# A nanobody against a putative clostridial signaling protein

The starting design was a 118-residue nanobody that laid its CDR3 across a stretch of strand on the target, a putative signaling protein from unclassified Clostridia. Structures and outcomes here all reflect a model's predictions, with nothing measured in a laboratory.

Target: MGLLSNLERGLENYIEGIFKNRAKASKKKRSPKKESDFQIPKLVVIAGPHRGETFFLKEGETFIGRIEGAPQEHYIILKDNSVSRRHAKVQFSGGKVSIHDLGSTNGVYINGHRIKSKILEPKDIISLGRTVLIFEVE

Starting nanobody: EVQLVESGGGLVQAGGSLRLSCAASGSISSDNYQRWYRQAPGKQRELVASITSSGRTRYVDSVKGRFTISRDNAENTLYLQMNSLKPEDTAVYYCWDVDYSLGSKAYWGQGTQVTVSS

Predicted starting complex, target first:
Amino acid sequence: MGLLSNLERGLENYIEGIFKNRAKASKKKRSPKKESDFQIPKLVVIAGPHRGETFFLKEGETFIGRIEGAPQEHYIILKDNSVSRRHAKVQFSGGKVSIHDLGSTNGVYINGHRIKSKILEPKDIISLGRTVLIFEVE
Amino acid sequence: EVQLVESGGGLVQAGGSLRLSCAASGSISSDNYQRWYRQAPGKQRELVASITSSGRTRYVDSVKGRFTISRDNAENTLYLQMNSLKPEDTAVYYCWDVDYSLGSKAYWGQGTQVTVSS
Repeated sequence: MGLLSNLERGLENYIEGIFKNRAKASKKKRSPKKESDFQIPKLVVIAGPHRGETFFLKEGETFIGRIEGAPQEHYIILKDNSVSRRHAKVQFSGGKVSIHDLGSTNGVYINGHRIKSKILEPKDIISLGRTVLIFEVE
Repeated sequence: EVQLVESGGGLVQAGGSLRLSCAASGSISSDNYQRWYRQAPGKQRELVASITSSGRTRYVDSVKGRFTISRDNAENTLYLQMNSLKPEDTAVYYCWDVDYSLGSKAYWGQGTQVTVSS
């Protein structure tokens, strides 16, 4: 009884310490509200022909593909033969960003999973053919 | 290719005012998002103010009520009016511009020094 009780108490203290450290880390990561007033969602290219480039997203729609969009459209051009001419659309509205496959040949993958559409979260990894991007909020 | 050039910095006594300008070389559309940043010696570059293409402005708390960001689309020029300057406002000030009609990429200015003496 006593030895097992001491081990259980030690384990509880160890587990409580882990949760406290996680709670402290969570509190340290929490941003003030005024930082969200300046946030601009962006796509950072980490692989493919455009590696190192950053594209900032505007409220509304942004088309992503190998070719230019129409004059009134906002678009990101990826000079990558594995990217469809009109590959995906990004919608930025109400503080949320979603990505939608426009019937692309190679698909849209988020964190390794093929999707038709998904609401993006910071650090999501997006694959469009050979081009790989990270979704970030600045 | 777009280049941004800041001007209007200088030495001013505490309580004084300065007006910074950021002029763009080349064609910049009105479809953009602009910011002023500043960097004090030994510190990281920090956001000061922003303005959207529709004219909506935002400020960090430390400058709110003292600084005003504005834009003149006809002159293709971004401004930062800085009033009631304090020694802690001493920094190199940079303009920053994302032009959504030009591939949604950001452009930086070279910076202009603002020094506020006590």

Numbering runs sequentially along each chain, without an antibody scheme. The nanobody's W96, V98, Y100 and A106 gathered around target F56, while L47, S50, R58 and V60 met target F38 on a short helix. Binder D31, R35 and K105 formed salt bridges with target K58, E138 and E53, respectively. Each round modified the incumbent, the best design so far, and was compared with it.

## CDR3 along the target's strands

Round 1 introduced G103N, where the glycine had only grazed target F55 and Y75. The variant ranked better and became the incumbent. The asparagine lay against target I76 and I77 and hydrogen-bonded to the I77 backbone, which probably gave the loop an extra anchor.

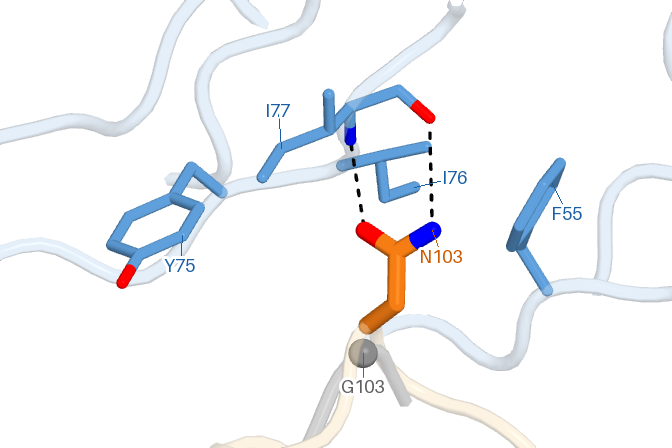
G103N near target F55, Y75, I76 and I77, with the old side chain in gray, the new one in orange and target residues in blue. The close-ups each come from a single predicted structure, whose polar contacts are dashed; only those that persist from model to model count as bonds in the text.

Round 2 tried A106S at an alanine resting on target F56. The ranking was essentially unchanged, and the alanine stayed. Serine made the same contact, suggesting that either small side chain fitted.

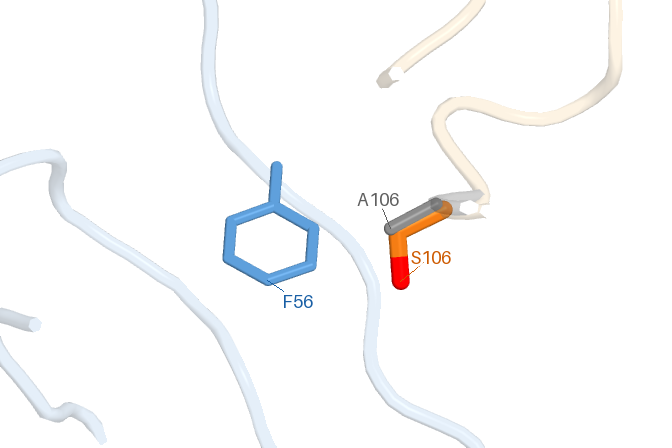
A106S beside target F56.

## CDR1 near target F38 and I40

Round 3 combined Y33Q with S101G. The tyrosine had leaned on target I40, and the serine had no consistent partner. The pair was predicted to strengthen binding, and both were carried forward. Q33 touched target F38 and I40 and hydrogen-bonded to the F38 backbone, while G101 brushed target Y75.

The nanobody also repositioned, bringing its R56 into a salt bridge with target D37 and its T52 against F38, while K105 lost target E53 and F55. Glutamine's amide may have suited the exposed backbone, and glycine may have relaxed CDR3, but neither substitution was tested alone.

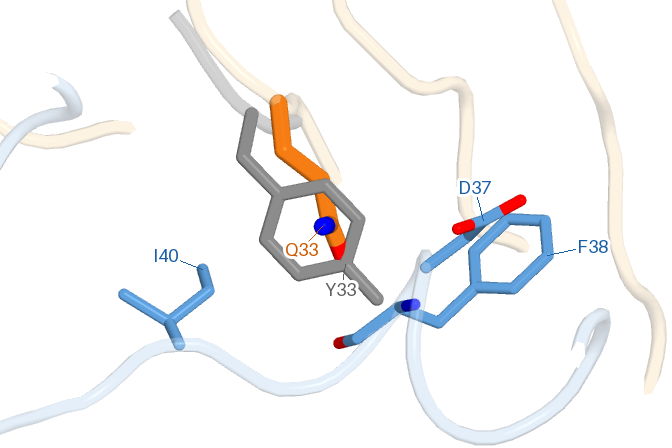
Y33Q with target D37, F38 and I40, the old binder overlaid on the new pose.

Round 4 made R35G, removing an arginine that touched target I40 and hydrogen-bonded to the backbone of F38 and E138. This was computed to be strongly unfavorable and was dropped. Glycine found no lasting contact, the nanobody moved, and its Q33 lost hold of target F38 and I40. The arginine had apparently helped to position this whole face.

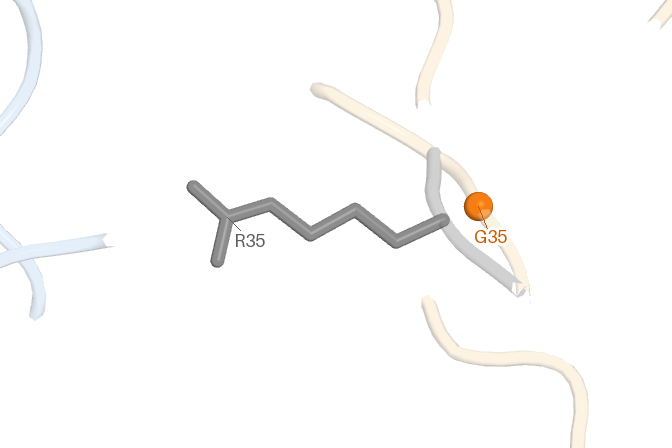
R35G with the old binder overlaid on the new pose and no target residue near enough to draw.

## CDR2, CDR3 and the surface between them

Round 5 paired R56D with Y100I. R56 had formed the salt bridge to target D37, while Y100 had covered target F56, L57 and K58 and made a backbone hydrogen bond to H74. The variant ranked far worse and was discarded. It could not be placed reliably on the target. Repulsion between aspartates and loss of the broad aromatic ring were both plausible causes.

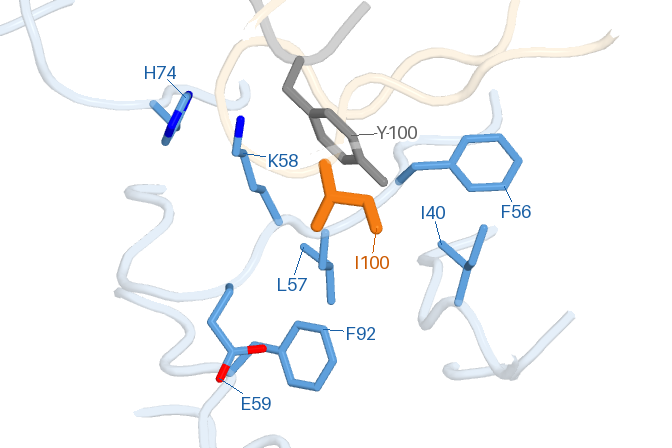
Y100I among target I40, F56, L57, K58, E59, H74 and F92, the variant overlaid on the earlier pose.

In round 6, N103M replaced an asparagine that by then touched target F55 and I76 and hydrogen-bonded to the backbone of Y75 and I77. The result was expected to be a much weaker binder, so asparagine remained. Methionine kept only the F55 contact. Its long, nonpolar side chain may have prevented the close approach that backbone pairing requires.

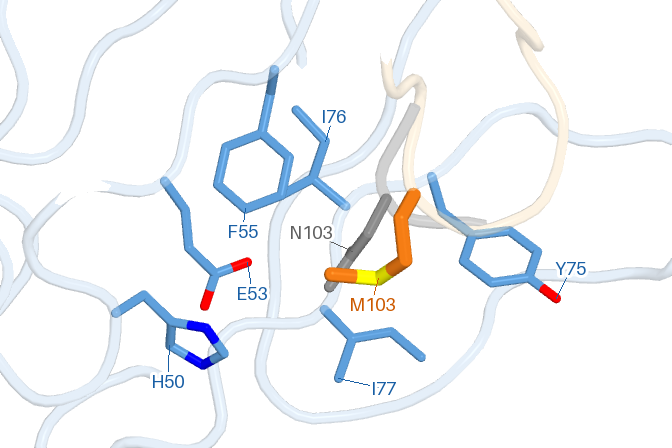
N103M near target H50, E53, F55, Y75, I76 and I77.

Round 7 brought together R35Y and R58F. R35 still held target F38, I40 and E138, and R58 lay against F38 while forming a salt bridge with target E35. The combination was predicted to weaken binding greatly and was set aside. No trustworthy arrangement emerged. Aromatic rings presumably replaced the arginines' charge and hydrogen bonding poorly, though their separate effects were unknown.

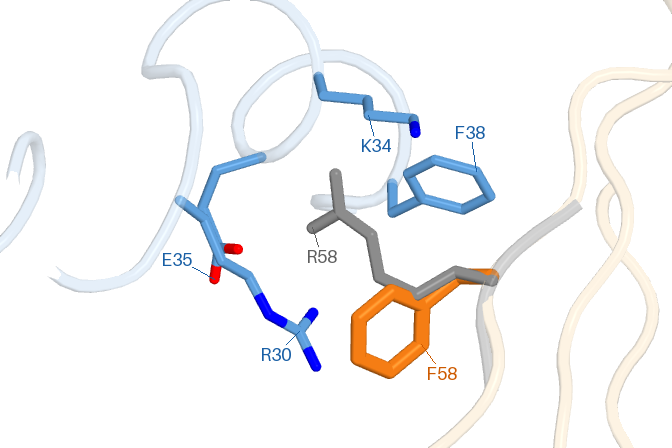
R58F near target R30, K34, E35 and F38, the variant overlaid on the earlier pose.

Round 8 tested V98S, at a valine in contact with target F56. It ranked far worse, and valine was retained. The modelled placement became uncertain, leaving no new contacts to interpret. A small polar group probably could not complete the hydrophobic cluster around F56.

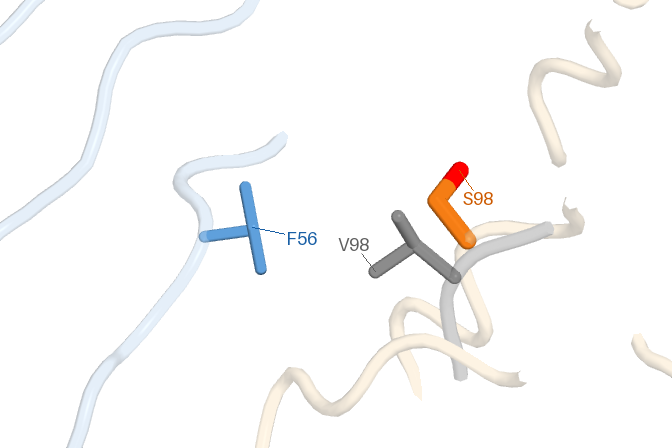
V98S beside target F56.

## CDR1 and CDR3 from target F38 to Y75

Round 9 applied R35Q to the arginine bridging target F38, I40 and E138. The substitution was computed to be highly unfavorable and was not kept. Glutamine only skimmed F38 and I40, the nanobody settled differently, and its Q33 and T52 lost F38. Taken with the glycine variant, this suggested a need for arginine's length and charged tip, beyond mere polarity.

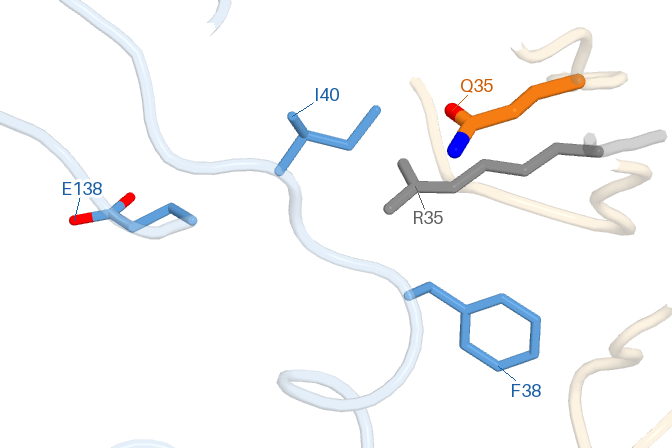
R35Q with target F38, I40 and E138.

Round 10 joined N32Q and V98I. N32 had hydrogen-bonded to target K58, and V98 had sat against target F56. The design was expected to be a weaker binder, so the incumbent stood. Q32 had no stable partner, whereas I98 kept F56 and added target I40. The missing hydrogen bond or crowding by isoleucine could have been responsible; the extra contact alone was no evidence of a better fit.

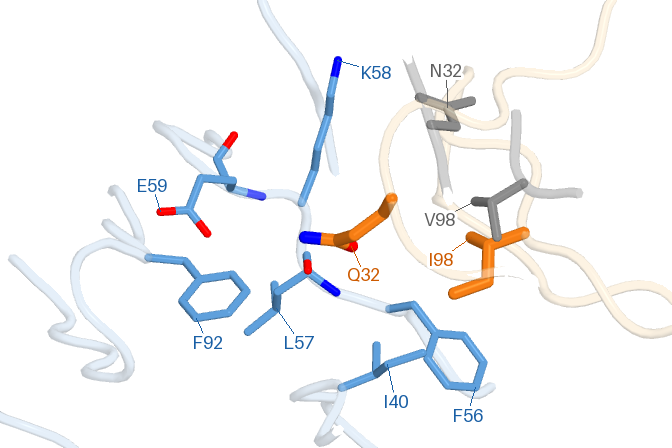
V98I and N32Q with target I40, F56, L57, K58, E59 and F92.

Round 11 made N103G, restoring the original residue in place of the asparagine that engaged target F55, Y75, I76 and I77. This ranked better and became the new incumbent. Glycine kept only the backbone pairing with Y75, but binder Y100 and G101 gained backbone hydrogen bonds to that same residue.

The preference of round 1 had thus reversed, with Q33 and G101 now present. Asparagine's own contacts may have helped the original loop, whereas glycine let the altered loop lie more closely along the strand. Methionine had supplied neither advantage.

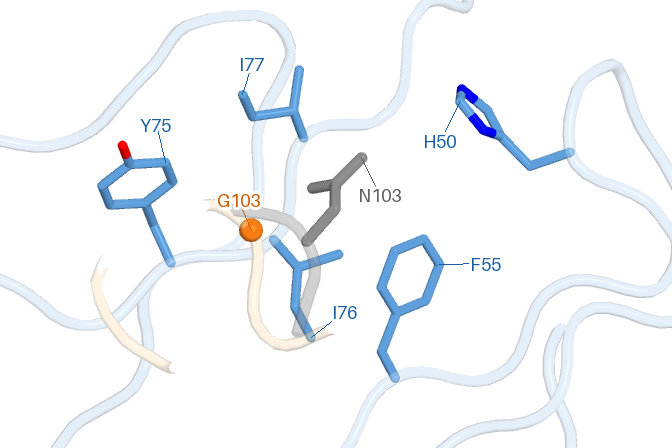
N103G near target H50, F55, Y75, I76 and I77.

## The flanks at target K58 and F38

Round 12 examined D31T, at an aspartate that formed a salt bridge with target K58. It was predicted to weaken binding sharply and was rejected. Threonine still hydrogen-bonded to the lysine, but binder N32 no longer did, and Y100 and G101 lost their backbone bonds to target Y75. The charge pair seemed to steady both CDR1 and CDR3.

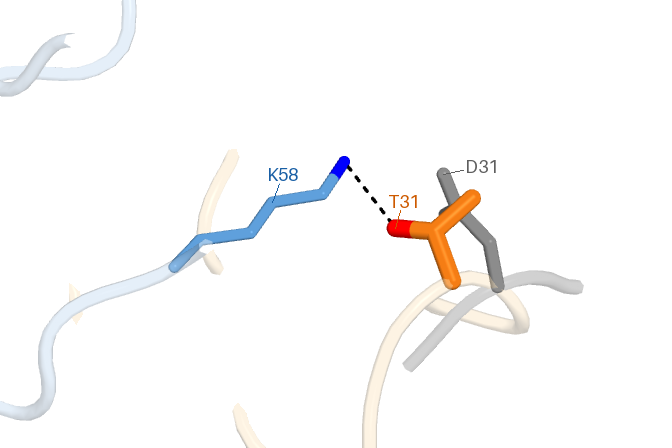
D31T beside target K58.

Round 13 put R58L into CDR2, where the binder's arginine paired with target E35 and rested against F38. The variant ranked worse, and arginine stayed. Leucine touched the same residues but could not form the salt bridge, a likely cost. Binder Y100, G103 and S104 also lost their backbone pairing with target Y75, a distant effect that the local contacts did not explain.

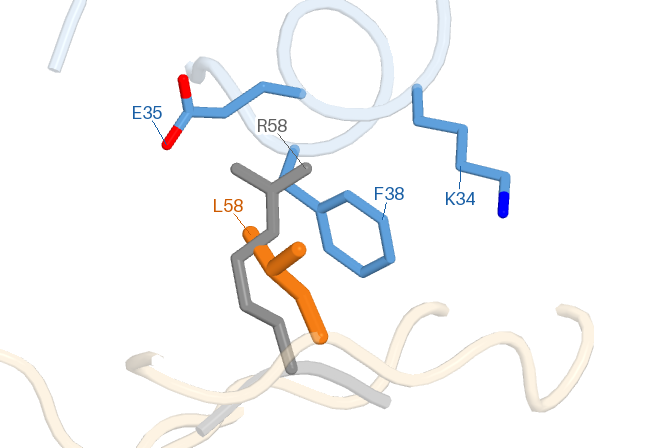
R58L near target K34, E35 and F38.

Round 14 tried S50T at a serine adjoining target F38. This was computed to be unfavorable and was not adopted. Threonine preserved the contact, so the contacts offered no explanation, although its added methyl group may have crowded the ring.

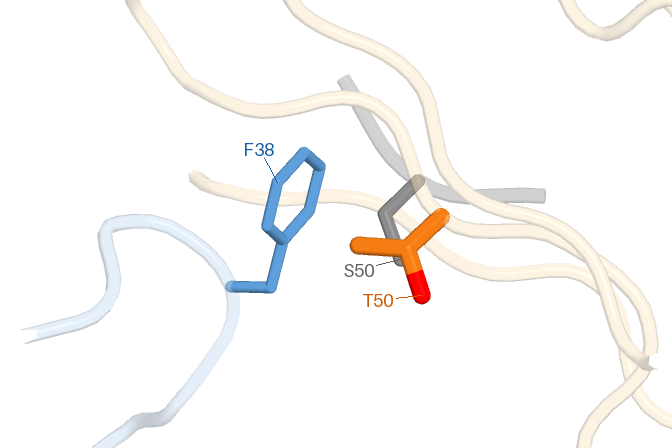
S50T beside target F38.

Round 15 introduced N32Y, replacing the asparagine hydrogen-bonded to target K58. The variant was expected to be a far weaker binder and was abandoned. Tyrosine made no persistent contact, and binder Y100, G103 and S104 lost their backbone pairing with target Y75. Since glutamine had also missed K58, asparagine's short reach probably suited this spot.

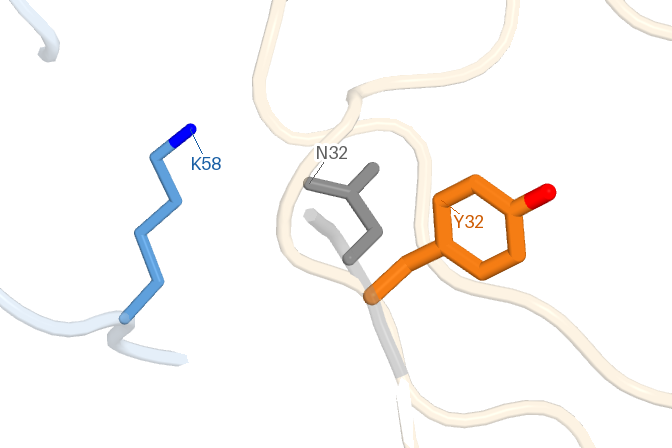
N32Y near target K58.

## The complete interface

The best design came from round 11. It ranked far better than the start, and its interface was predicted with confidence. Because position 103 had returned to glycine, only Y33Q and S101G distinguished it from the starting sequence.

Final nanobody: EVQLVESGGGLVQAGGSLRLSCAASGSISSDNQQRWYRQAPGKQRELVASITSSGRTRYVDSVKGRFTISRDNAENTLYLQMNSLKPEDTAVYYCWDVDYGLGSKAYWGQGTQVTVSS

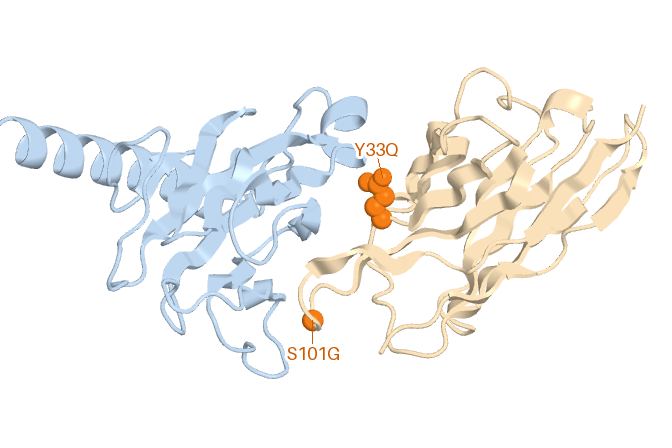
The final complex, with the target in pale blue, the nanobody in pale orange and side chains that differ from the start as orange spheres.

The predictions favored hydrophobic cover for target F56, supplied by binder W96, V98 and Y100, with alanine or serine at 106. Alongside it, they favored a CDR3 able to pair with the backbone of target Y75, with glycines at 101 and 103. Around target F38, the preferred arrangement had a small S50, a long, charged R35 reaching the F38 backbone and E138, and Q33, whose benefit was seen only together with G101.

At the edges, the predictions favored complementary charge: an acidic D31 and a short amide at N32 for target K58, and R58 for target E35. Binder R56 and K105 likewise met target D37 and E53, although neither was tested alone. The changes to avoid were loss of charge at binder positions 31, 35 or 58, serine at 98, and added bulk at 32, 50 or 103, where asparagine had helped only in the original design.